Tuning a minibinder against a phage DNA packaging protein

The target is a phage DNA packaging protein from Eubacteriales, possibly a single domain of it: MAEISAELINSAKGWLRIGSRDEEIRQVVEACLMDLLIGGVVKVDPEDPLIQQALKLYLKSQFGYDSNAETFGQAYEHLKAALALCGDYNRR

The starting binder has 81 residues: SDKYEAEDARVEVDGKSLIAYMKNKDGELVQVPTGELNENNSLLVKKDGDVYVFEVRGDVVLFIFVSDETGAVYSAKLIKQ

The two are predicted to dock like this:
Amino acid sequence: MAEISAELINSAKGWLRIGSRDEEIRQVVEACLMDLLIGGVVKVDPEDPLIQQALKLYLKSQFGYDSNAETFGQAYEHLKAALALCGDYNRR
Amino acid sequence: SDKYEAEDARVEVDGKSLIAYMKNKDGELVQVPTGELNENNSLLVKKDGDVYVFEVRGDVVLFIFVSDETGAVYSAKLIKQ
Repeated sequence: MAEISAELINSAKGWLRIGSRDEEIRQVVEACLMDLLIGGVVKVDPEDPLIQQALKLYLKSQFGYDSNAETFGQAYEHLKAALALCGDYNRR
Repeated sequence: SDKYEAEDARVEVDGKSLIAYMKNKDGELVQVPTGELNENNSLLVKKDGDVYVFEVRGDVVLFIFVSDETGAVYSAKLIKQ
């Protein structure tokens, strides 16, 4: 499992527009990377642009304080399914 | 060149060169950022925050697009013509 950098946590705070809760964000990022892996997305490099988009969608679905959380969650599941079919992301 | 199609997307591959089009909101095919396939017959382009991924697998091209502005996700399996 790739290590979660301070830079990624700070990016996540930017995506969510919050200034704190680093430990909670870290745990949700870890959960997202595990969910991707279980779903068949083996390349879970947090520096990969598509993995970062998946993280953004997942985090917004979990931390959103408006009514759009379901929409972000549906987009995440769509991206996960597509990545699981992509050879660059599903290799074991 | 090889041509691949889905309802809302077109791809042409000539050697390692990939050209792609995707329908806009008016139904018109508009060229999207692309480039050269790598040794795994895939291509990832990040442009203005948007992400485009293509993978050529024989008679099929897998295409994934993620909009940075809206978070919308599109994917398609384009079939060789």

The site on the target is mostly helical, with nonpolar P49, L50, L79, A82 and L85 alongside polar Q53, K56 and H78, and a loop running from C86 to Y89. The binder meets it with strands 5 to 8. No binding has been measured here, and every structure and outcome is a prediction. Each variant is built on, and compared with, the best design so far, called the parent sequence.

1. For the Y74F variant, predicted affinity rises sharply. Binder position 74, on strand 8, only grazes target H78 with or without its hydroxyl. Binder V66 gains contact with target L50, so the benefit may come from an indirect adjustment in packing. Y74F is carried forward.

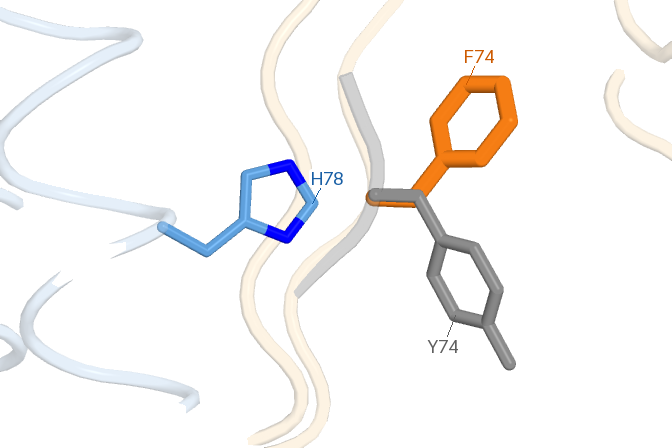
Y74F near target H78, with the old side chain in gray, the new one in orange and the target's residues in blue. Here and below, any dashes link polar atoms that lie close in one sampled model; the text follows the consensus of the predictions, so the two can differ.

2. The V73A variant is predicted to perform far worse than the parent sequence. On strand 8, binder V73 rests against target A75, H78 and L79, whereas alanine reaches only H78. The binder shifts, gaining hydrogen bonds to target D88 and R91 but losing its packing on target P49. Valine's branched side chain probably helps seat the whole sheet.

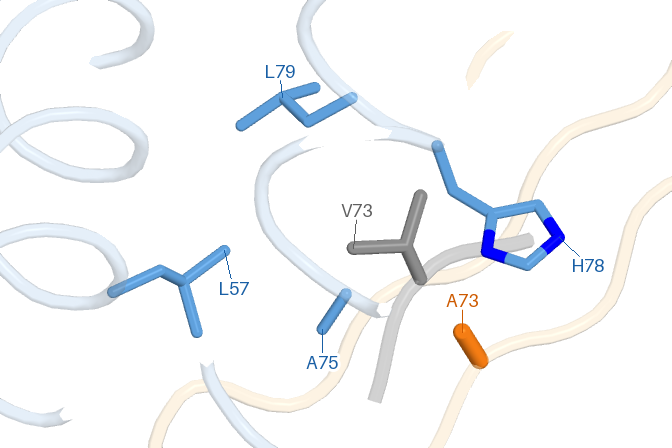
V73A with target L57, A75, H78 and L79.

3. Per the model, binding after S42Q/F74V drops steeply. In the parent sequence, binder S42 on strand 5 hydrogen bonds to target D88, and binder F74 skims target H78. The variant cannot be placed reliably on the target. Glutamine may be too long for serine's hydrogen bond, or the smaller residue at 74 may unsettle the fold; the two effects cannot be separated.

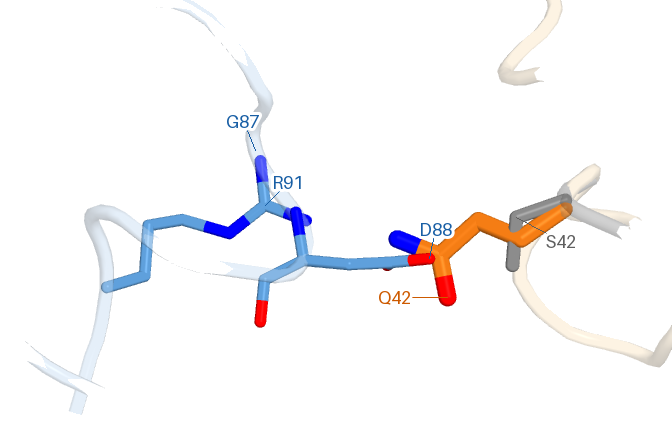
S42Q, with the variant overlaid on the parent's pose, beside target G87, D88 and R91.

4. With S75P, predicted affinity falls a long way. Binder S75 on strand 8 hydrogen bonds to target H78, and with proline there the model finds no convincing complex. Proline lacks both the hydroxyl and the backbone NH that strands use for pairing, so it may damage the sheet as well as the contact.

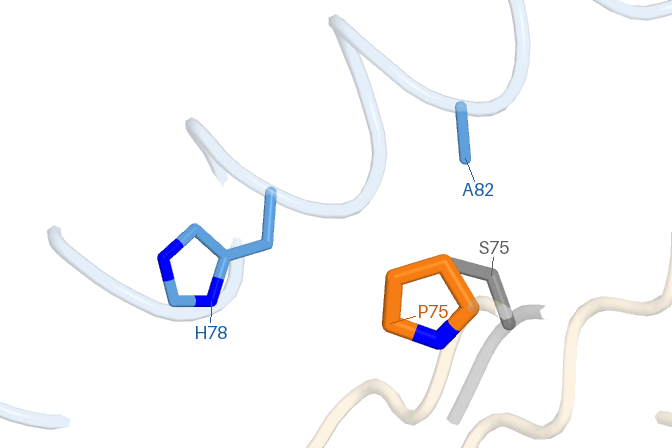
S75P with target H78 and A82.

5. Against the target, E55W is expected to do much worse than the parent sequence. Binder E55, on strand 6, lies against target C86 and hydrogen bonds to the backbone of G87, though its negative charge sits near target D88. Tryptophan removes that charge but leaves no dependable binding arrangement. Its large, rigid ring probably fits poorly against this loop.

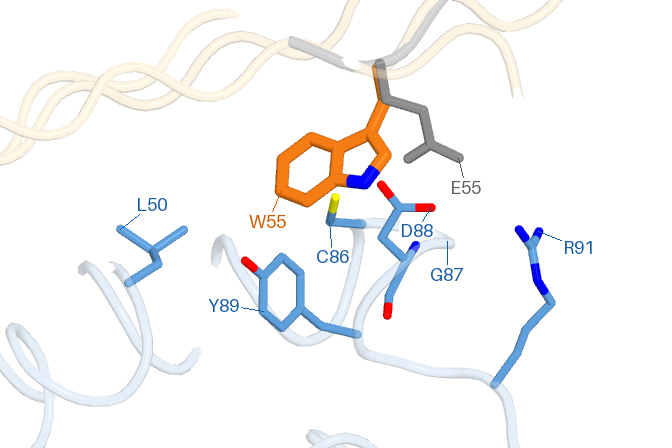
E55W, with the variant overlaid on the parent's pose, among target L50, C86, G87, D88, Y89 and R91.

6. Modelled binding after V60T moves strongly upward. Neither valine nor the similarly shaped, more polar threonine makes lasting contact with the target from this spot on strand 7. Nearby, binder L62 gains packing on target L85 and C86, while binder I64 loses target L83. The effect looks indirect, perhaps a repositioning of the strand. V60T joins Y74F in the parent sequence.

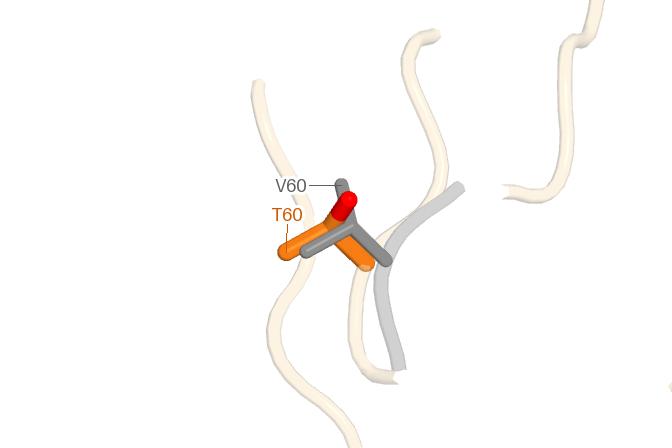
V60T, with no target residue close enough to be drawn.

7. For L44V/F74L, computed affinity falls heavily. Binder position 44 on strand 5 still touches target P49, but leucine at 74 gives up the light contact with target H78. Binder G49 and V51 pick up target Q53, while binder L62 loses target L85. Either smaller side chain could be responsible for this rearrangement.

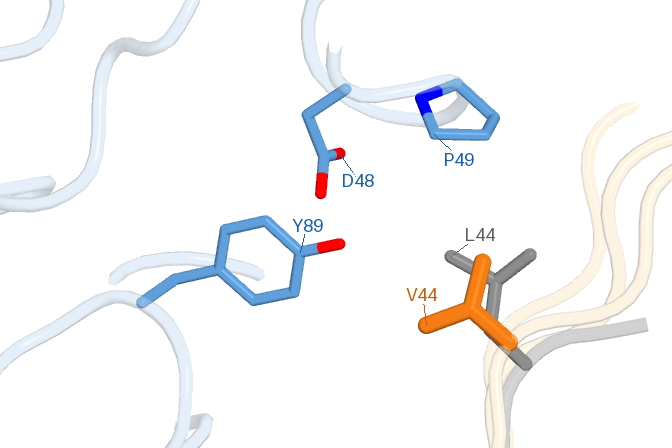
L44V with target D48, P49 and Y89.

8. The E55Q variant is predicted to perform on par with the parent sequence. Glutamine keeps the binder's packing on target C86 and its hydrogen bond to the G87 backbone. It also packs against G87 and replaces the like-charge pairing with D88 by a hydrogen bond. That tidier chemistry brings no clear gain, suggesting that size and hydrogen bonding matter more here than charge. E55 stays.

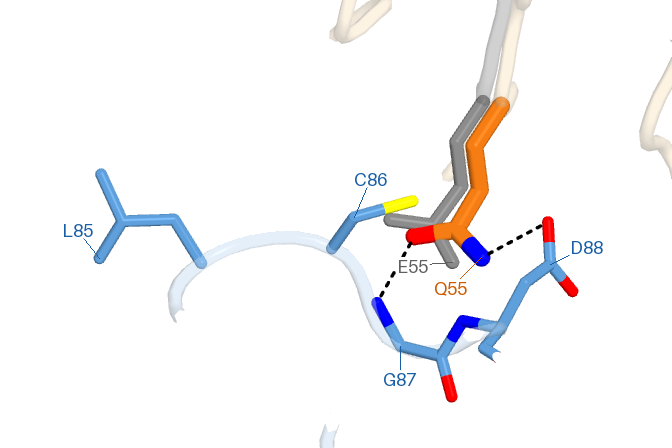
E55Q with target L85, C86, G87 and D88.

9. Per the model, V51I sends binding far downward. Binder V51 on strand 6 sits against target P49 and L50. Isoleucine keeps only L50, and binder K46 also loses its hold on P49. The fit is apparently so close that an extra methyl group pushes the proline out of reach.

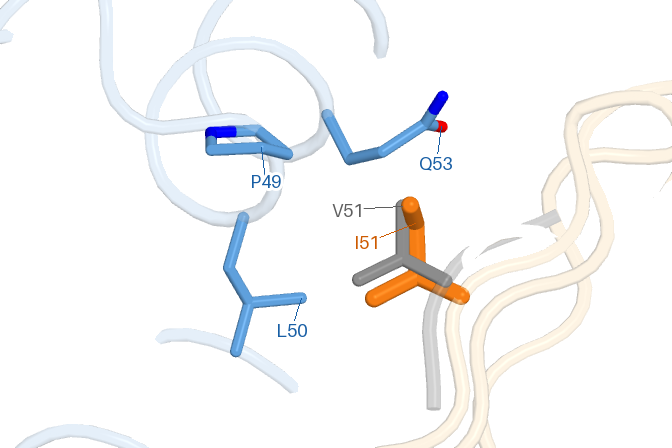
V51I with target P49, L50 and Q53.

10. For the T70W variant, predicted affinity falls substantially. This binder loop position only brushes target F72, and tryptophan gets no better grip on it than threonine. Meanwhile binder D68 loses its backbone hydrogen bond to target K56, and binder K46 loses target P49. The added bulk may disturb the loop without burying useful surface.

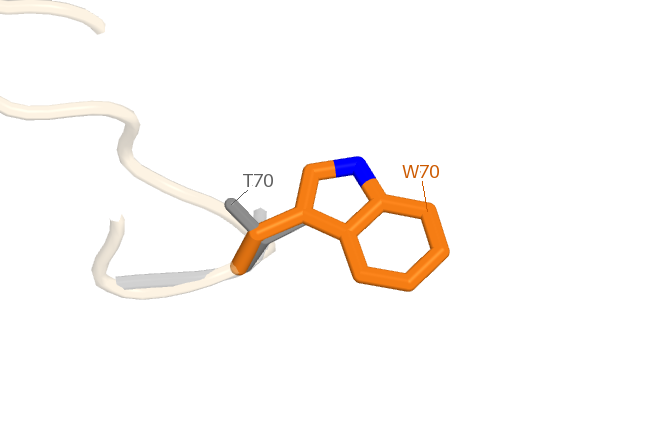
T70W, with no target residue near enough to be shown.

11. The model has G49Y performing far worse than the parent sequence. Whether glycine or tyrosine, this binder loop residue makes only glancing contact with target Q53. Binder D68 gains a backbone hydrogen bond to target K60, but binder K46 and V51 lose target P49, and binder I64 loses target L50. Glycine may allow a turn that tyrosine makes awkward.

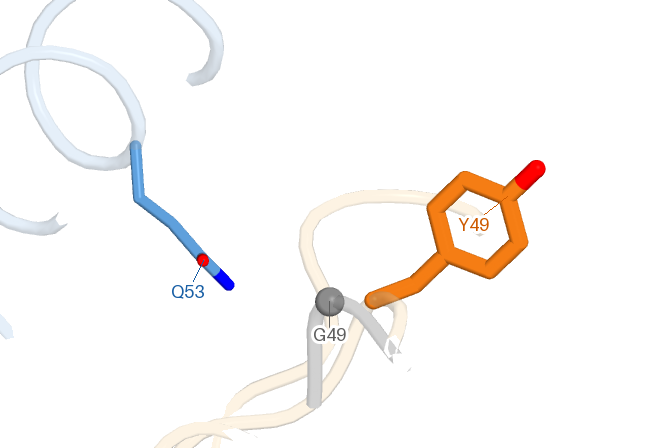
G49Y near target Q53, with the old binder overlaid on the new pose.

12. Predicted binding after I64R/F74L drops dramatically. In the parent sequence, binder I64 on strand 7 nestles against target L50 and A82, while binder F74 just reaches target H78. The variant has no trustworthy docked position. Putting a charge into that nonpolar contact is a plausible cause, but F74L may also contribute.

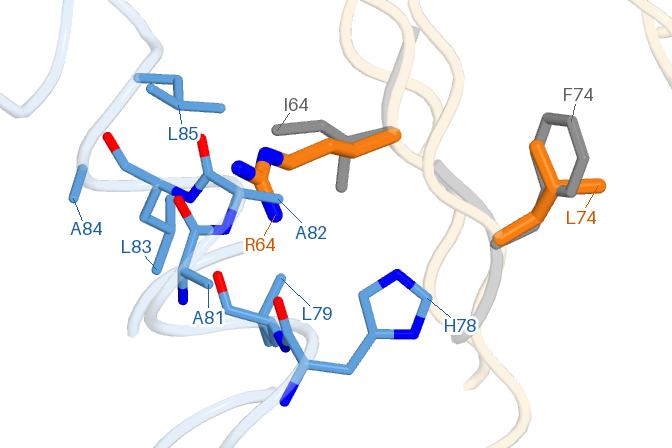
I64R/F74L, with the variant overlaid on the parent's pose, beside target H78, L79, A81, A82, L83, A84 and L85.

13. With D68E, computed affinity falls. From its loop, binder D68 makes a salt bridge and a backbone hydrogen bond to target K56, and also hydrogen bonds to target Q53. Glutamate retains only the salt bridge. The charge is unchanged, so the longer side chain probably sits less comfortably here.

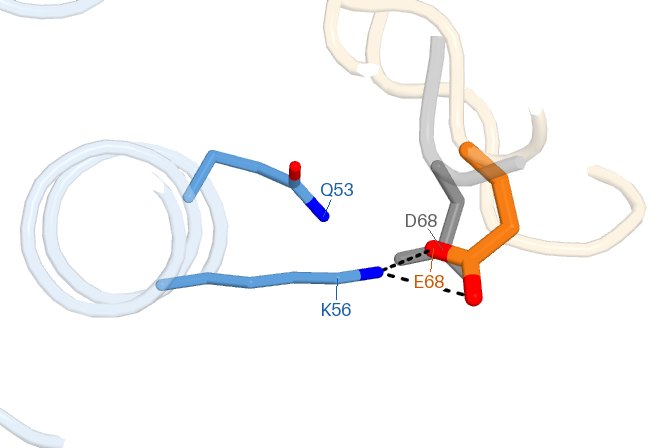
D68E with target Q53 and K56.

14. Against the target, L44F is predicted to fare much worse than the parent sequence. Binder L44 on strand 5 leans on target P49, and with phenylalanine the model cannot settle on a complex. Both residues are hydrophobic, so the likely problem is the shape and bulk of the ring.

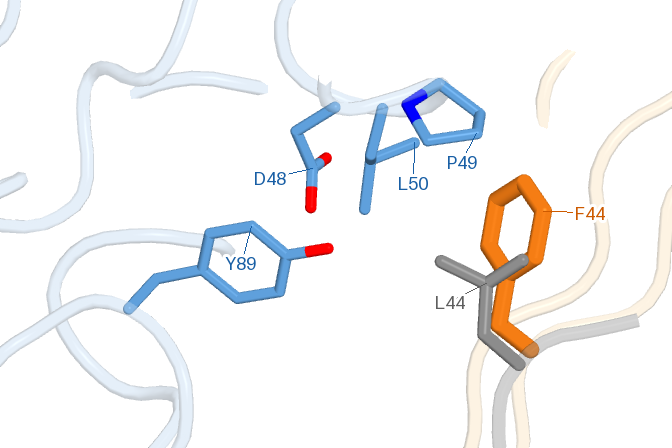
L44F with target D48, P49, L50 and Y89.

15. Per the model, binding after N40L/L62V moves sharply downward. Binder N40 lies in a loop at the fringe of target D88, and binder L62 on strand 7 covers target L85 and C86. No credible complex emerges for the variant. Valine may be too short to fill leucine's place, or a greasy residue at 40 may suit its polar surroundings badly.

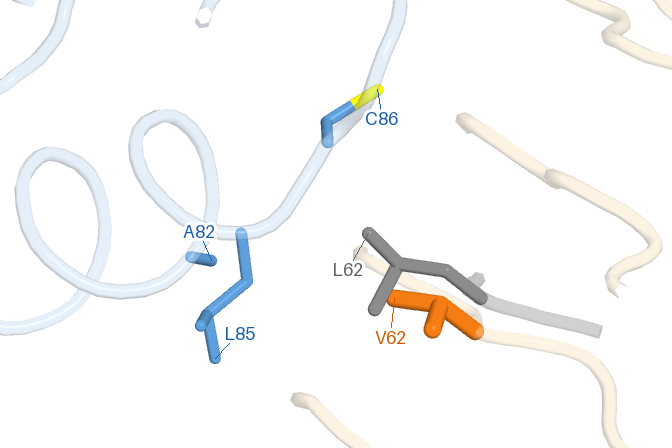
L62V with target A82, L85 and C86.

16. For the V53K/R57Q variant, predicted affinity rises. Both changes are on binder strand 6. Valine at 53 touches only target L50; lysine keeps that contact, extends along target D88 and Y89, and forms a salt bridge with D88. At 57, glutamine hydrogen bonds to the backbone of target L85, which the parent's arginine only grazes. Either or both could explain the gain, and both are carried forward.

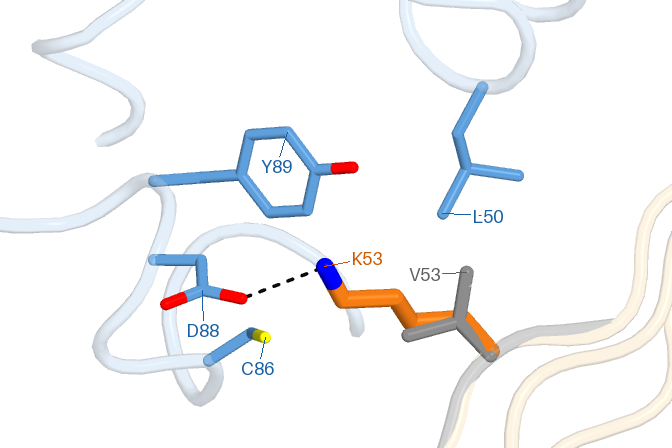
V53K with target L50, C86, D88 and Y89.

17. The D68S variant is expected to perform about as well as the parent sequence. Serine gives up the loop's salt bridge and hydrogen bonds to target K56 and Q53, and merely brushes K56. Binder V73 gains a backbone hydrogen bond to target H78, while binder I64 loses target L50. Taken with D68E, this suggests that a short side chain matters more than a negative charge. D68 stays.

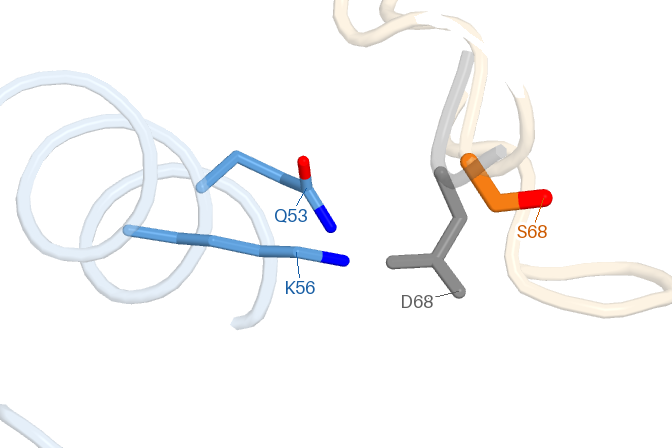
D68S with target Q53 and K56.

18. Modelled binding after V66Y/S75M moves far downward. On strand 7, binder V66 contacts target Q53 and L79; tyrosine packs on and hydrogen bonds to Q53 and reaches target L57, but leaves L79. Methionine at binder position 75 trades the hydrogen bond to target H78 for packing on A82. Binder L44 gains target L50, but I64 loses it, and binder D68 loses its hydrogen bonds to target Q53 and K56. Either larger residue may be prying the interface out of place.

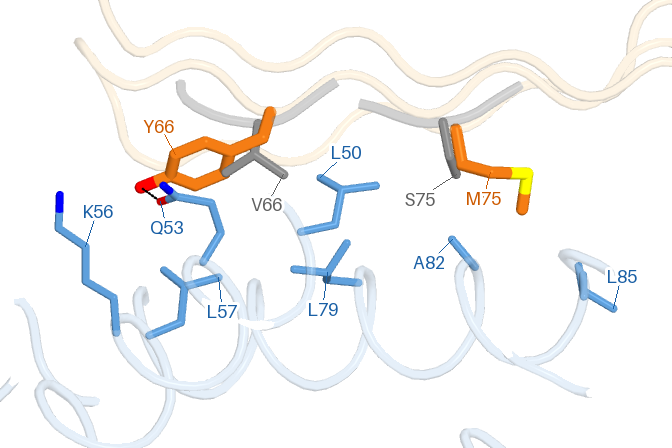
V66Y/S75M with target L50, Q53, K56, L57, L79, A82 and L85.

The best design overall is variant 16, which carries V53K/R57Q/V60T/Y74F and is predicted to bind far better than the starting binder, with a confidently modelled interface.

Its sequence is: SDKYEAEDARVEVDGKSLIAYMKNKDGELVQVPTGELNENNSLLVKKDGDVYKFEVQGDTVLFIFVSDETGAVFSAKLIKQ

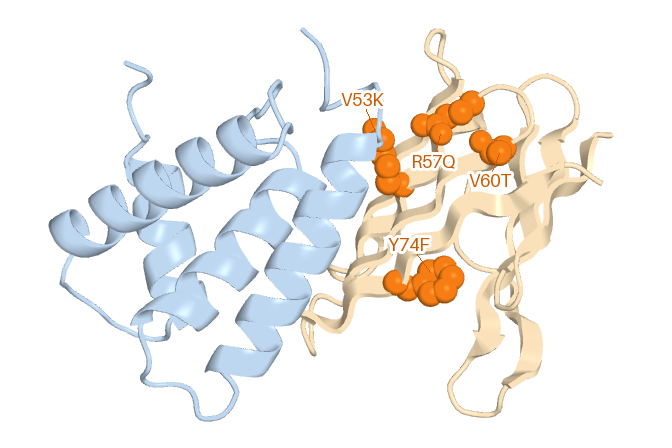
The final complex, with the target in pale blue, the binder in pale orange and the side chains that differ from the start as orange spheres.

For this target, the predictions favor a sheet of closely fitting aliphatic side chains. Binder L44 and V51, helped by K46, cover target P49 and L50. Binder I64 spans target L50 and A82, L62 covers target L85 and C86, and V66 and V73 meet target L79. Valine is preferred to isoleucine at 51 and to alanine at 73, and leucine to phenylalanine at 44. The evidence at 62, 64 and 66 comes from paired changes and is less certain.

Around that core, the predictions favor polar residues of the right reach. Binder S42 and K53 engage target D88, glutamate or glutamine at 55 meets the backbone of target G87, Q57 meets that of target L85, and S75 meets target H78. Binder position 68 accepts aspartate or serine. Binder F74 and T60 each bring a large predicted gain with little or no direct contact.

The things to avoid, on these predictions, are large aromatics at binder positions 44, 49, 55 and 70, proline at 75, glutamate at 68 and probably a charge at 64.